# A three-stranded minibinder against a bacterial sugar epimerase

The surface covered here is a strand of the target and the loops around it. The strand offers isoleucines, a glutamine and a proline. The loops add two arginines and a histidine, which make one side of the patch rich in positive charge, and a proline and a leucine, which make another side greasy. A binder therefore has to serve both oily and charged neighbors.

The target is dTDP-4-dehydrorhamnose 3,5-epimerase from bacteria, an enzyme on the route to the cell-wall sugar rhamnose. The binder is a 64-residue minibinder. Everything below is computed, not measured: models generated the interfaces, and the effects on binding were predicted from them.

Target sequence: MDKLDNNEQIEGVIIQPLRQIENERGTVLHMLRKDSPLFMGFGEIYFSEVKFDVVKAWKRHKKMTQHFAVPYGKILLVIYDSREGSKTFGEINEYLLGRPDNYNLFRIPPQVYYGFKGLNDTVSLIANCADIPHSPDETEKIDINNNIIPYQWNCKV

Starting binder sequence: DMIEEAKKLLQENGFTAWFEKYAEDDEEQLNLNSKGIVYSVPVSEIRKSGMTAKQVLEEFKKLQ

Modelled complex:
């Protein structure tokens, strides 16, 4: 199981196992199709690298739906539900992402905080397919040492 | 077709259900979103089970 915590899954987070199609020349790693009901539209695709033991957190997007997959390396993905009207308001979920055992598509809804920590001893590569383009007004950030999100990255979790 | 009927029954009962088949893959999958967790089952395994479309629906209801 990708989920490391016993909390309720955050409303609107969707996790889909992804196909890894191996042949003699390598593996084809599927991610997102236009005809998937999880597809929300195309805005932007990009890749993020994260080094071993490095944390990139916390971000929240106003309207953007994101689809994550980790085709190389492994990360700890943490999501905090900051939406006061949500049934899962205040929940924190922790997920392992990375192949071969945890190659999944993660759809992350807008208005939640998320961050990730690199677990691969070199780098980890996160593919992000967003439904709208990134813009400065779309992203909200808070420091990992904040008093809002009850989660500690450096406390050996 | 029992598989198409099963998908329709799942959709009528509140599930998001869809097929995926990739160009380099011989296996078609029936996907079912249950409370944010998508389950993928090879269509060939469903056919081999001998279940009716209604029986398939009842099996997937157990995931909730």
């Amino acid at each position: 199981m990708d989920k490391l915590d016993n909390n309720e899954q955050i409303e609107g987070v969707i996790i889909q196992p992804l196909r890894q199609i191996e042949n003699e020349r390598g593996t084809v790693l599927h991610m997102l199709r236009k005809d998937s009901p999880l597809f929300m539209g195309f805005g932007e695709i990009y890749f993020s690298e994260v080094k071993f033991d490095v944390v990139k957190a916390w971000k929240r997007h106003k309207k953007m739906t994101q689809h994550f997959a980790v085709p190389y390396g492994k990360i700890l993905l943490v999501i905090y539900d900051s939406r006061e009207g949500s049934k899962t308001f205040g929940e924190i979920n922790e997920y392992l992402l990375g192949r071969p055992d945890n190659y999944n598509l993660f759809r992350i809804p807008p208005q939640v905080y998320y961050g990730f920590k690199g677990l691969n001893d070199t780098v980890s590569l996160i593919a992000n397919c967003a439904d709208i383009p990134h813009s400065p007004d779309e992203t909200e950030k808070i420091d990992i040492n904040n008093n809002i999100i009850p989660y500690q990255w450096n406390c050996k979790v | 077709d029992m598989i198409e009927e099963a998908k329709k029954l799942l959709q009528e009962n509140g599930f998001t259900a869809w097929f995926e088949k990739y160009a380099e893959d011989d296996e078609e999958q029936l996907n079912l979103n249950s409370k944010g967790i998508v389950y993928s089952v090879p269509v060939s395994e469903i056919r081999k089970s001998g279940m009716t479309a209604k029986q398939v629906l009842e099996e997937f209801k157990k995931l909730q």

In the starting model, three binder strands and the loops between them meet the target. On strand 1, Thr16 and Trp18 lie against the target's Pro37, and Tyr22 covers the target's Arg19, His30 and Arg33. Glu20 hydrogen-bonds to the target's Gln16 and rests against Arg33, while the backbone of Lys21 hydrogen-bonds to Arg33. Asp25, in a loop, forms a salt bridge with the target's Arg19. On strand 3, Gly36 and Val38 pair backbone to backbone with the target's Ile15.

Each mutant below is built on the best design so far and compared with it.

## 1. G36Q/V38S

Both edits fall on binder strand 3. Gly36 makes backbone hydrogen bonds to the target's Gln9 and Ile15. Val38 also pairs with Ile15 through its backbone, and its side chain covers Ile15 and Gln16. Owing to G36Q/V38S, the complex is predicted to weaken greatly, and the best design so far stands.

In the model, Gln36 has no lasting contact with the target. Ser38 hydrogen-bonds to the backbone of Ile15 and still touches Gln16, but no longer covers the Ile15 side chain. A likely factor is that serine is too small and polar to replace valine's oily contact, though the two edits can't be separated here.

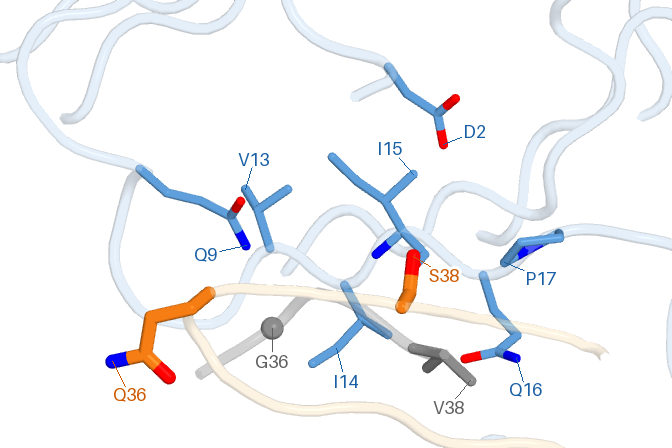
Close-up of G36Q/V38S near the target's Gln9, Ile15 and Gln16, with the old side chains in gray, the new ones in orange and the target's residues in blue. The close-ups each come from a single predicted structure, whose polar contacts are dashed; a bond that most other predictions lack is treated as absent in the text.

## 2. W18Q/V38M

Trp18, on binder strand 1, sits against the target's Pro37. Val38 is again the strand 3 residue that pairs with Ile15 and covers Ile15 and Gln16. With W18Q/V38M on the binder, predicted affinity decreases sharply relative to the best design so far, which is kept.

The model settles on no dependable placement for either new side chain, so there are no new contacts to read. Glutamine lacks tryptophan's broad aromatic face, which probably costs contact with Pro37. How much of the drop belongs to Met38 is unknown.

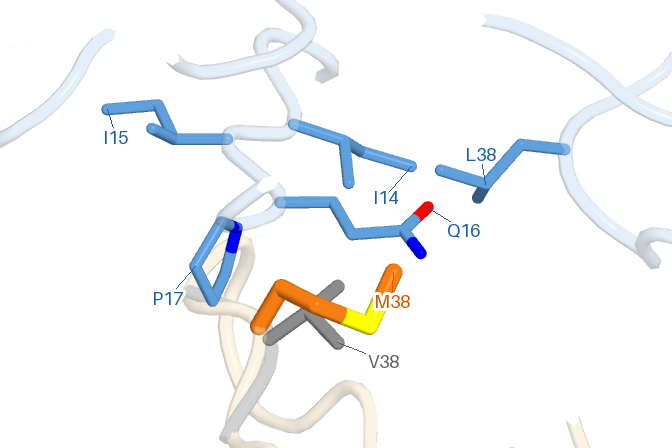
Close-up of V38M laid onto the earlier design's pose, with the target's Ile15, Gln16 and Leu38 among the residues drawn.

## 3. N31V

Asn31 is on binder strand 2, at the margin of the interface, where it only grazes the target's Gln16. The binder is changed by N31V alone. What follows for binding, by prediction, is severe impairment, and the edit is not carried forward.

Val31 grazes Gln16 just as asparagine did. The one recorded loss is at a neighbor: the binder's Asp25 no longer rests against the target's Ile21. That seems a small change beside so large a drop, so the contacts leave most of the result unexplained.

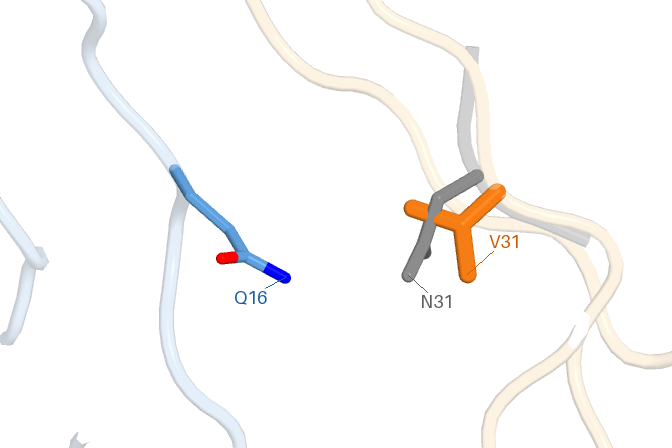
Close-up of N31V beside the target's Gln16.

## 4. Y22S

Tyr22, on binder strand 1, lies over three target residues at once: Arg19, His30 and Arg33. Serine keeps the hydroxyl group but loses the ring. Think of Y22S as a steep downgrade to predicted binding; the best design so far is unchanged.

No reliable position emerges for Ser22 in the model. The probable reason is the loss of the aromatic ring, which can lie against both arginine and histidine side chains, while serine is too small to reach across all three.

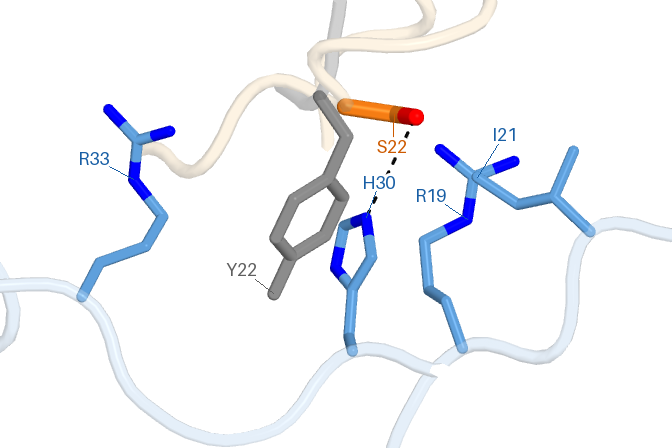
Close-up of Y22S among the target's Arg19, His30 and Arg33.

## 5. V38L

This mutant changes Val38 by itself. The old residue pairs with the target's Ile15 through its backbone, and its side chain covers Ile15 and Gln16. Leucine is just as oily and only slightly larger. Here's the takeaway for V38L: binding is predicted to deteriorate badly, and valine stays.

The modelled interface is too uncertain to assign contacts to Leu38. Since the oily character is preserved, size is the likelier problem: the space beside Ile15 may not admit the longer side chain.

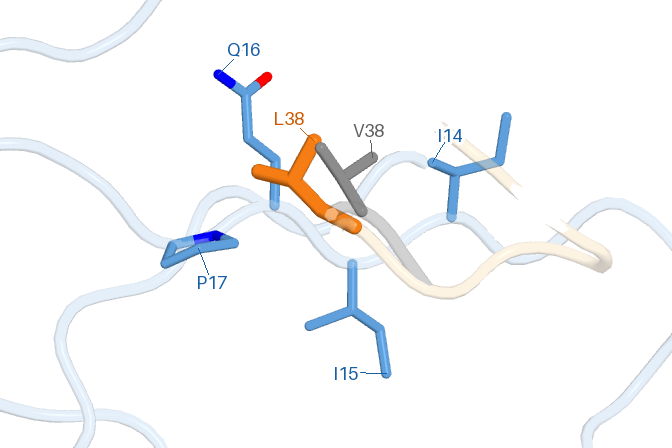
Close-up of V38L laid onto the earlier design's pose, near the target's Ile15 and Gln16.

## 6. E27F

Glu27 is on binder strand 2 and makes only slight contact with the target's Arg19. Phenylalanine replaces its negative charge with a large aromatic ring. Bottom line on E27F: predicted binding is about unaffected, so the best design so far remains in place.

Phe27 now lies against Arg19, and the binder's Glu24 gains contact with the target's Val28. An aromatic ring can sit well against arginine, but the edit also gives up a negative charge near a positive one. Those two effects may roughly cancel.

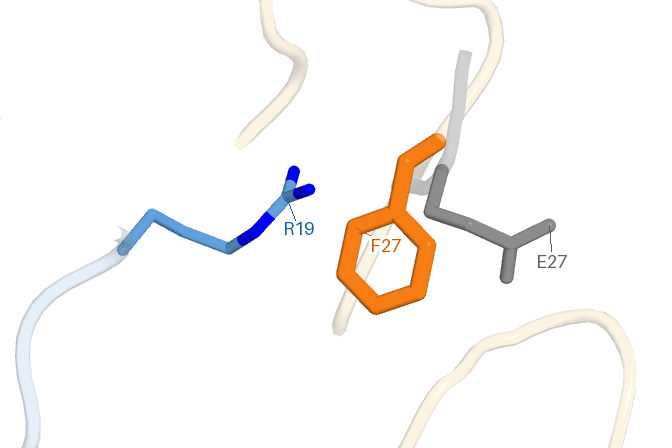
Close-up of E27F beside the target's Arg19.

## 7. Y22Q/Q29G

Tyr22 covers the target's Arg19, His30 and Arg33. Gln29, on binder strand 2, has only a light touch on Arg19. Here the first becomes glutamine and the second glycine. Owing to Y22Q/Q29G, the complex is predicted to weaken greatly, and neither edit is kept.

Neither new residue has a trustworthy placement in the model. Glutamine is longer than the serine tried earlier at position 22, yet it too lacks an aromatic ring, which fits the idea that the ring matters. The share due to Gly29 can't be told from this mutant.

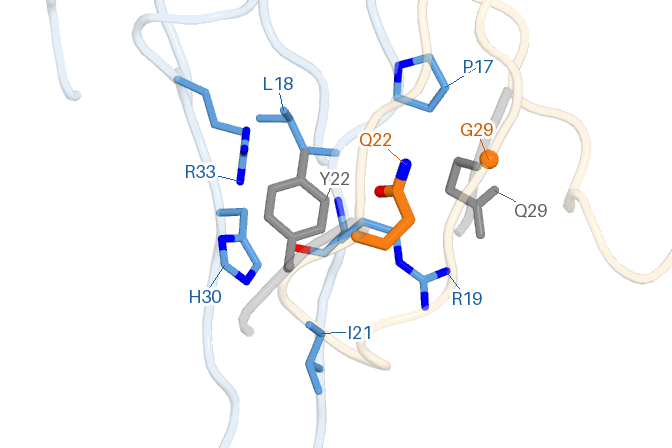
Close-up of Y22Q/Q29G laid onto the earlier design's pose, with the target's Arg19, His30 and Arg33 among the residues drawn.

## 8. E24A/G36D

Glu24, in a binder loop, lightly touches the target's Ile21 and Val28. Gly36 makes backbone hydrogen bonds to Gln9 and Ile15. With E24A/G36D on the binder, affinity is predicted to fall far below that of the best design so far, which is retained.

Ala24 keeps a light touch on Ile21 only. Asp36 still pairs with Ile15 through its backbone and now rests against Gln9, but the backbone hydrogen bond to Gln9 is gone. That loss may contribute, although the pair doesn't show which edit does the damage.

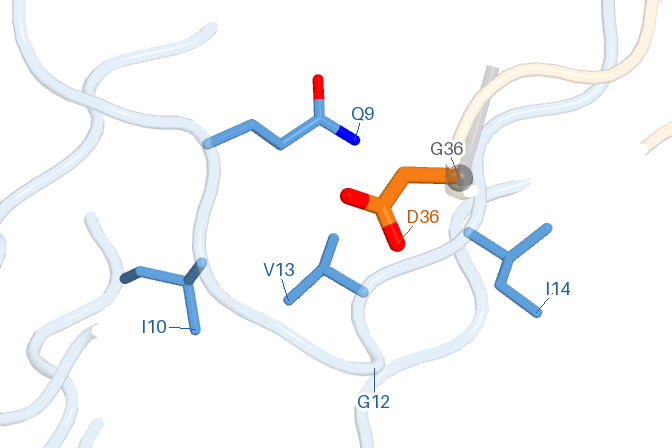
Close-up of G36D near the target's Gln9, Val13 and Ile14.

## 9. E27T

Position 27 on binder strand 2 comes up again, with Glu27 still making slight contact with the target's Arg19. Threonine is smaller than glutamate, uncharged and still polar. The binder is changed by E27T. What follows for binding, by prediction, is enhancement, and E27T is carried forward into the best design so far.

Thr27 hydrogen-bonds to Arg19, and Glu24 gains contact with the target's Val28. In exchange, Glu20 loses its hydrogen bond to Gln16. The new polar contact with Arg19 is a plausible source of the gain, since the phenylalanine tried here earlier offers no hydrogen bond.

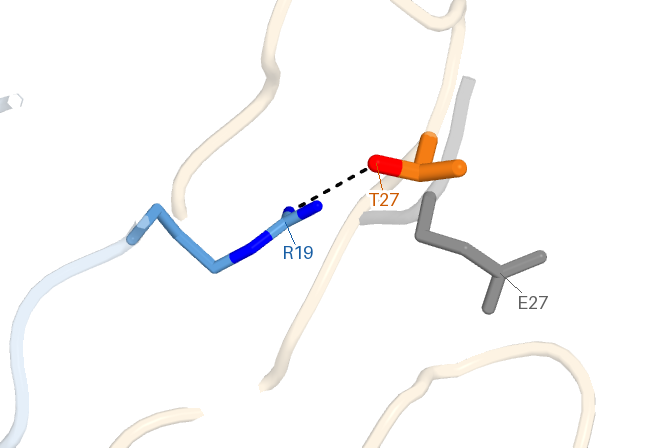
Close-up of E27T beside the target's Arg19.

## 10. Q29A/G36N

In the design now carrying E27T, Gln29 lies against the target's Arg19. Gly36 still makes backbone hydrogen bonds to Gln9 and Ile15. Think of Q29A/G36N as a roughly neutral change for predicted binding; the best design so far does not move.

Ala29 makes no lasting contact. Asn36 pairs with Ile15 through its backbone, touches Gln9, and its side chain hydrogen-bonds to the backbone of the target's Ile10 and Val13. The binder's Ile37 also gains contact with Ile15. The polar contacts of asparagine may make up for what the small alanine gives away, but the balance is only inferred.

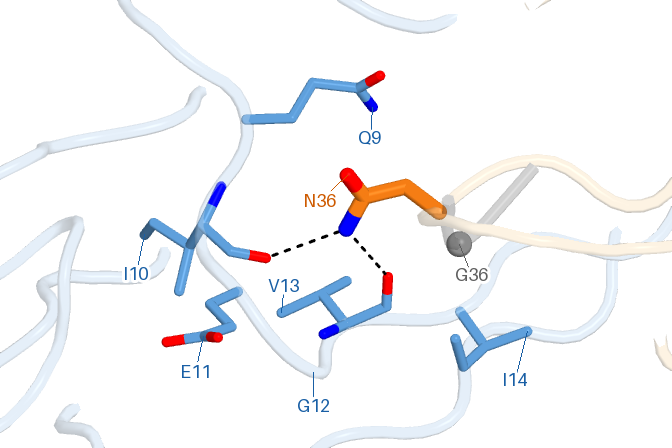
Close-up of G36N near the target's Gln9, Ile10 and Val13.

## 11. N31V/S40A

Asn31 grazes the target's Gln16 from binder strand 2, and Ser40 grazes Pro17 from strand 3. Both become nonpolar. Here's the takeaway for N31V/S40A: binding is predicted to deteriorate severely, and both edits are dropped.

The model gives neither Val31 nor Ala40 a dependable position. Two light contacts don't account for a loss of this size, and this mutant alone can't say which edit is responsible.

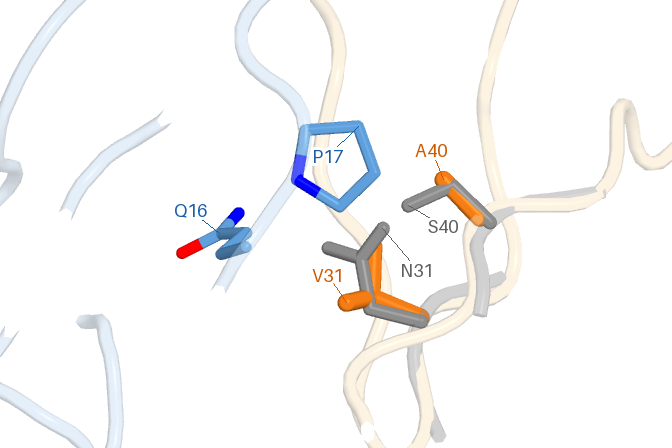
Close-up of N31V/S40A laid onto the earlier design's pose, near the target's Gln16 and Pro17.

## 12. S40A

This mutant takes one half of the previous pair. Ser40 has only a light touch on the target's Pro17, and alanine removes its hydroxyl group. Bottom line on S40A: predicted binding is about unaffected, and the best design so far keeps its serine.

Ala40 touches Pro17 as lightly as serine did. The hydroxyl group makes no recorded contact with the target, so its removal probably costs little.

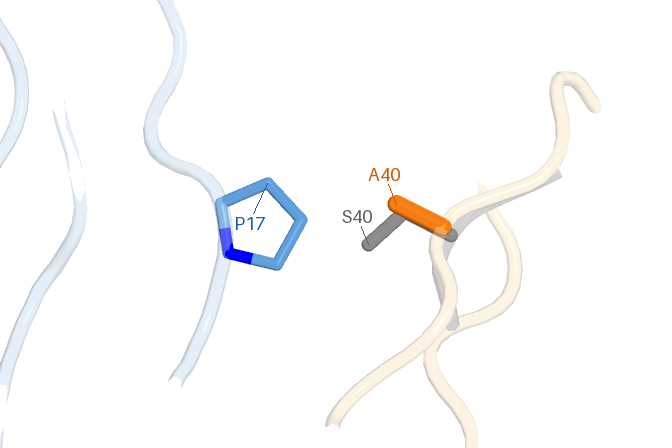
Close-up of S40A beside the target's Pro17.

## 13. N31V

Now the other half is tested alone, in the design that carries E27T. Asn31 still only grazes the target's Gln16. Owing to N31V, the complex is again predicted to weaken greatly, and asparagine stays.

Val31 has no reliable placement. Together with the S40A result, this suggests that N31V accounts for most of the loss in the pair. The contacts of Asn31 still don't show why it matters so much.

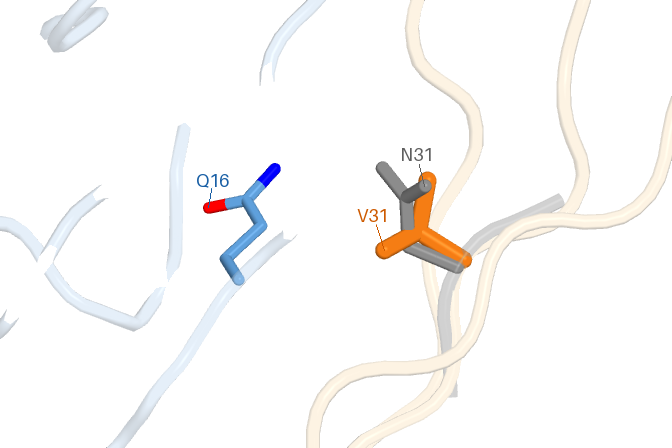
Close-up of N31V laid onto the earlier design's pose, beside the target's Gln16.

## 14. Q29L/N31V

Two residues on binder strand 2 change together. Gln29 lies against the target's Arg19, while Asn31 grazes Gln16. Both become oily. With Q29L/N31V on the binder, predicted affinity increases relative to the best design so far, and both edits are carried forward alongside E27T.

Neither Leu29 nor Val31 keeps a lasting contact with the target. The gains are at their neighbors: Asp26 and Glu28 form salt bridges with Arg19, and Leu30 now covers Gln16. Glu24 loses its contacts with Ile21, Val28 and His30. The likely benefit is the pairing of opposite charges at Arg19. N31V is harmful in both earlier tests by itself, so the gain depends on the combination; Q29L is not tested alone.

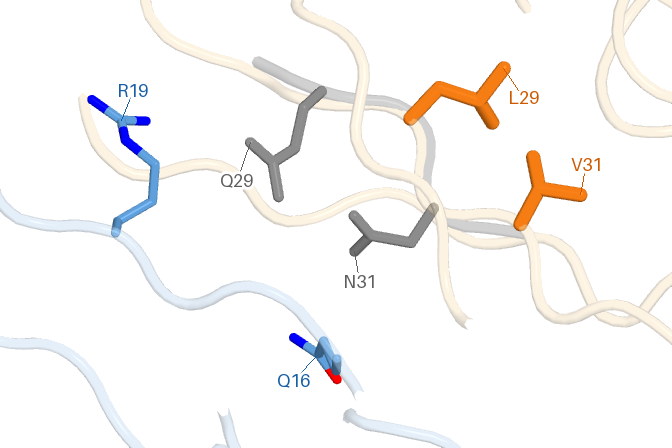
Close-up of Q29L/N31V near the target's Gln16 and Arg19.

## 15. V38Y

Val38 still pairs with the target's Ile15 and covers Ile15 and Gln16. Tyrosine puts a large aromatic ring there. The binder is changed by V38Y. What follows for binding, by prediction, is severe impairment, and valine is kept.

Tyr38 can't be placed dependably in the model. As with leucine, the side chain is larger than valine, so crowding beside Ile15 is a reasonable inference.

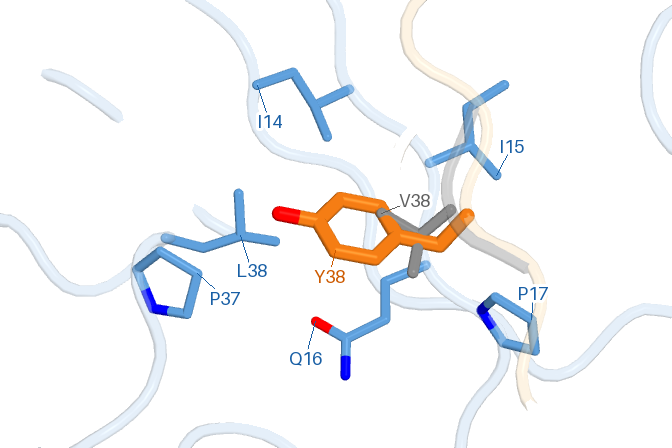
Close-up of V38Y near the target's Ile15, Gln16 and Leu38.

## 16. L30V

Leu30, on binder strand 2, covers the target's Gln16 in the current design. Valine is also oily but shorter. Think of L30V as a downgrade to predicted binding, so leucine remains.

Val30 only grazes Gln16, although the binder's Glu20 regains a hydrogen bond to that same residue. The smaller side chain probably gives up contact that the hydrogen bond does not repay.

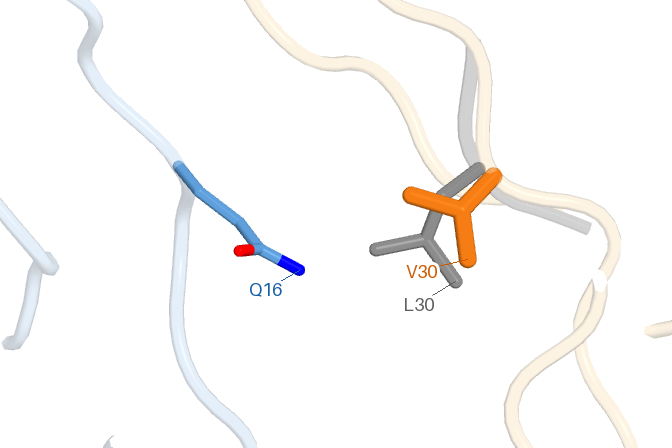
Close-up of L30V beside the target's Gln16.

## 17. K21F

Lys21, on binder strand 1, reaches the target's Arg33 with a backbone hydrogen bond. Its side chain has no recorded contact. Here's the takeaway for K21F: binding is predicted to deteriorate, and lysine stays.

Phe21 makes the same backbone hydrogen bond to Arg33. The contacts therefore don't explain the decline.

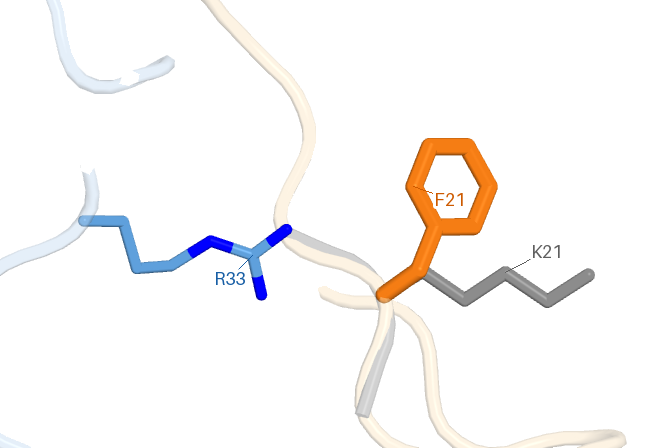
Close-up of K21F beside the target's Arg33.

## 18. E20A/G36A

Glu20, on binder strand 1, rests against the target's Arg33. In the current design, Gly36 pairs backbone to backbone with Ile15. Both become alanine. Bottom line on E20A/G36A: poorer predicted binding, and neither edit is kept.

Ala20 still touches Arg33, and Ala36 keeps its pairing with Ile15 while gaining contact with Ile14. However, the binder's Ile37 and Val38 both lose their side-chain contact with Ile15. That lost oily contact may explain the decline, but the two edits can't be told apart.

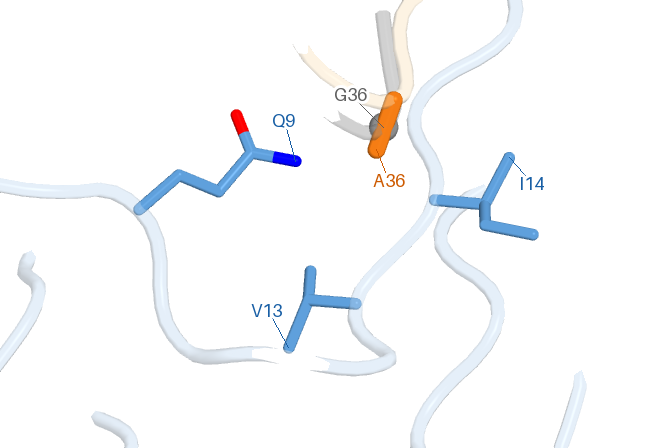
Close-up of G36A near the target's Gln9, Val13 and Ile14.

## 19. G36Q

Glutamine returns to position 36, this time alone. Gly36 pairs with the target's Ile15 through its backbone. Owing to G36Q, the complex is predicted to weaken, and glycine stays.

Gln36 keeps the pairing with Ile15 and gains a good deal: a backbone hydrogen bond to Gln9, side-chain hydrogen bonds to the backbone of Ile10, Gly12 and Val13, and contact with Glu11, Val13 and Ile14. By contacts alone it looks richer, so they don't explain the result.

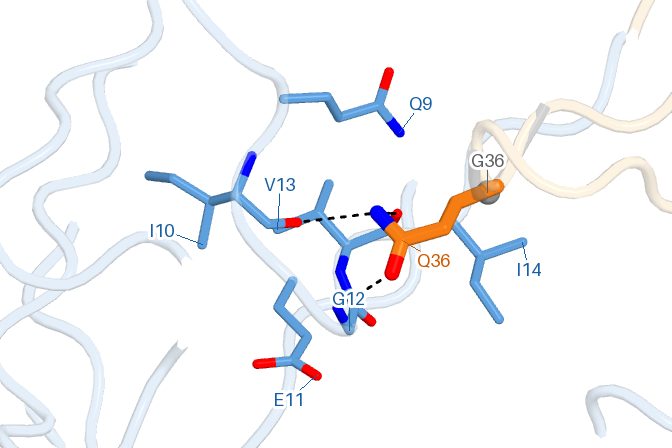
Close-up of G36Q near the target's Gln9, Ile10, Gly12 and Val13.

## The best design overall

The best design overall carries E27T/Q29L/N31V, and its predicted binding is far better than that of the starting binder.

Final binder sequence: DMIEEAKKLLQENGFTAWFEKYAEDDTELLVLNSKGIVYSVPVSEIRKSGMTAKQVLEEFKKLQ

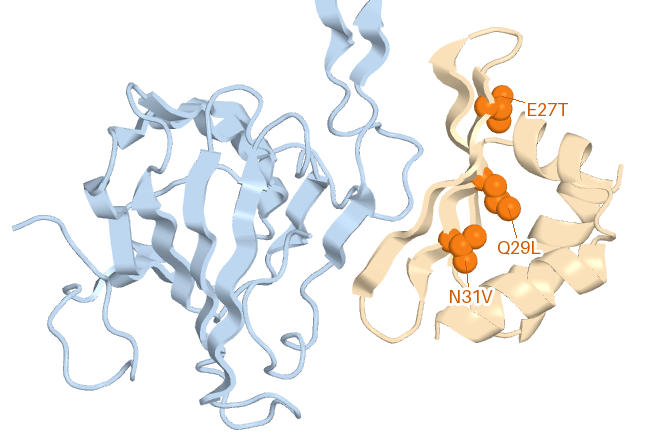
The whole final complex, with the target in pale blue, the binder in pale orange and the side chains that differ from the start as orange spheres.

## What this target wants from a binder

The predictions favor a compact, oily residue beside the target's Ile15 and Gln16. Valine at binder position 38 fills that role. Leucine and tyrosine each do much worse there alone, and serine and methionine do much worse in company with other edits. Position 30 favors leucine over the shorter valine for covering Gln16.

The target's Arg19, His30 and Arg33 favor an aromatic side chain at position 22. Serine alone is far poorer, and glutamine is too, though alongside Q29G. Around Arg19, the predictions also favor threonine at position 27 and acidic residues at positions 26 and 28, whose salt bridges appear in the final model. Those acidic residues were never varied, so their worth is inferred from contacts.

Position 36 favors glycine. Glutamine alone is poorer; alanine, aspartate and an earlier glutamine are poorer in pairs, while asparagine paired with Q29A comes out about even. Extra contacts at this position are no promise of better predicted binding. Lysine at position 21 is favored over phenylalanine, for reasons the contacts don't show.

Positions 29 and 31 are best treated as a pair: leucine with valine helps, while valine at 31 without that leucine is to be avoided. Position 40 tolerates alanine. Trp18 meets the target's Pro37 and looks worth keeping, but its only replacement came with V38M, so its own contribution remains open, as does that of Glu20.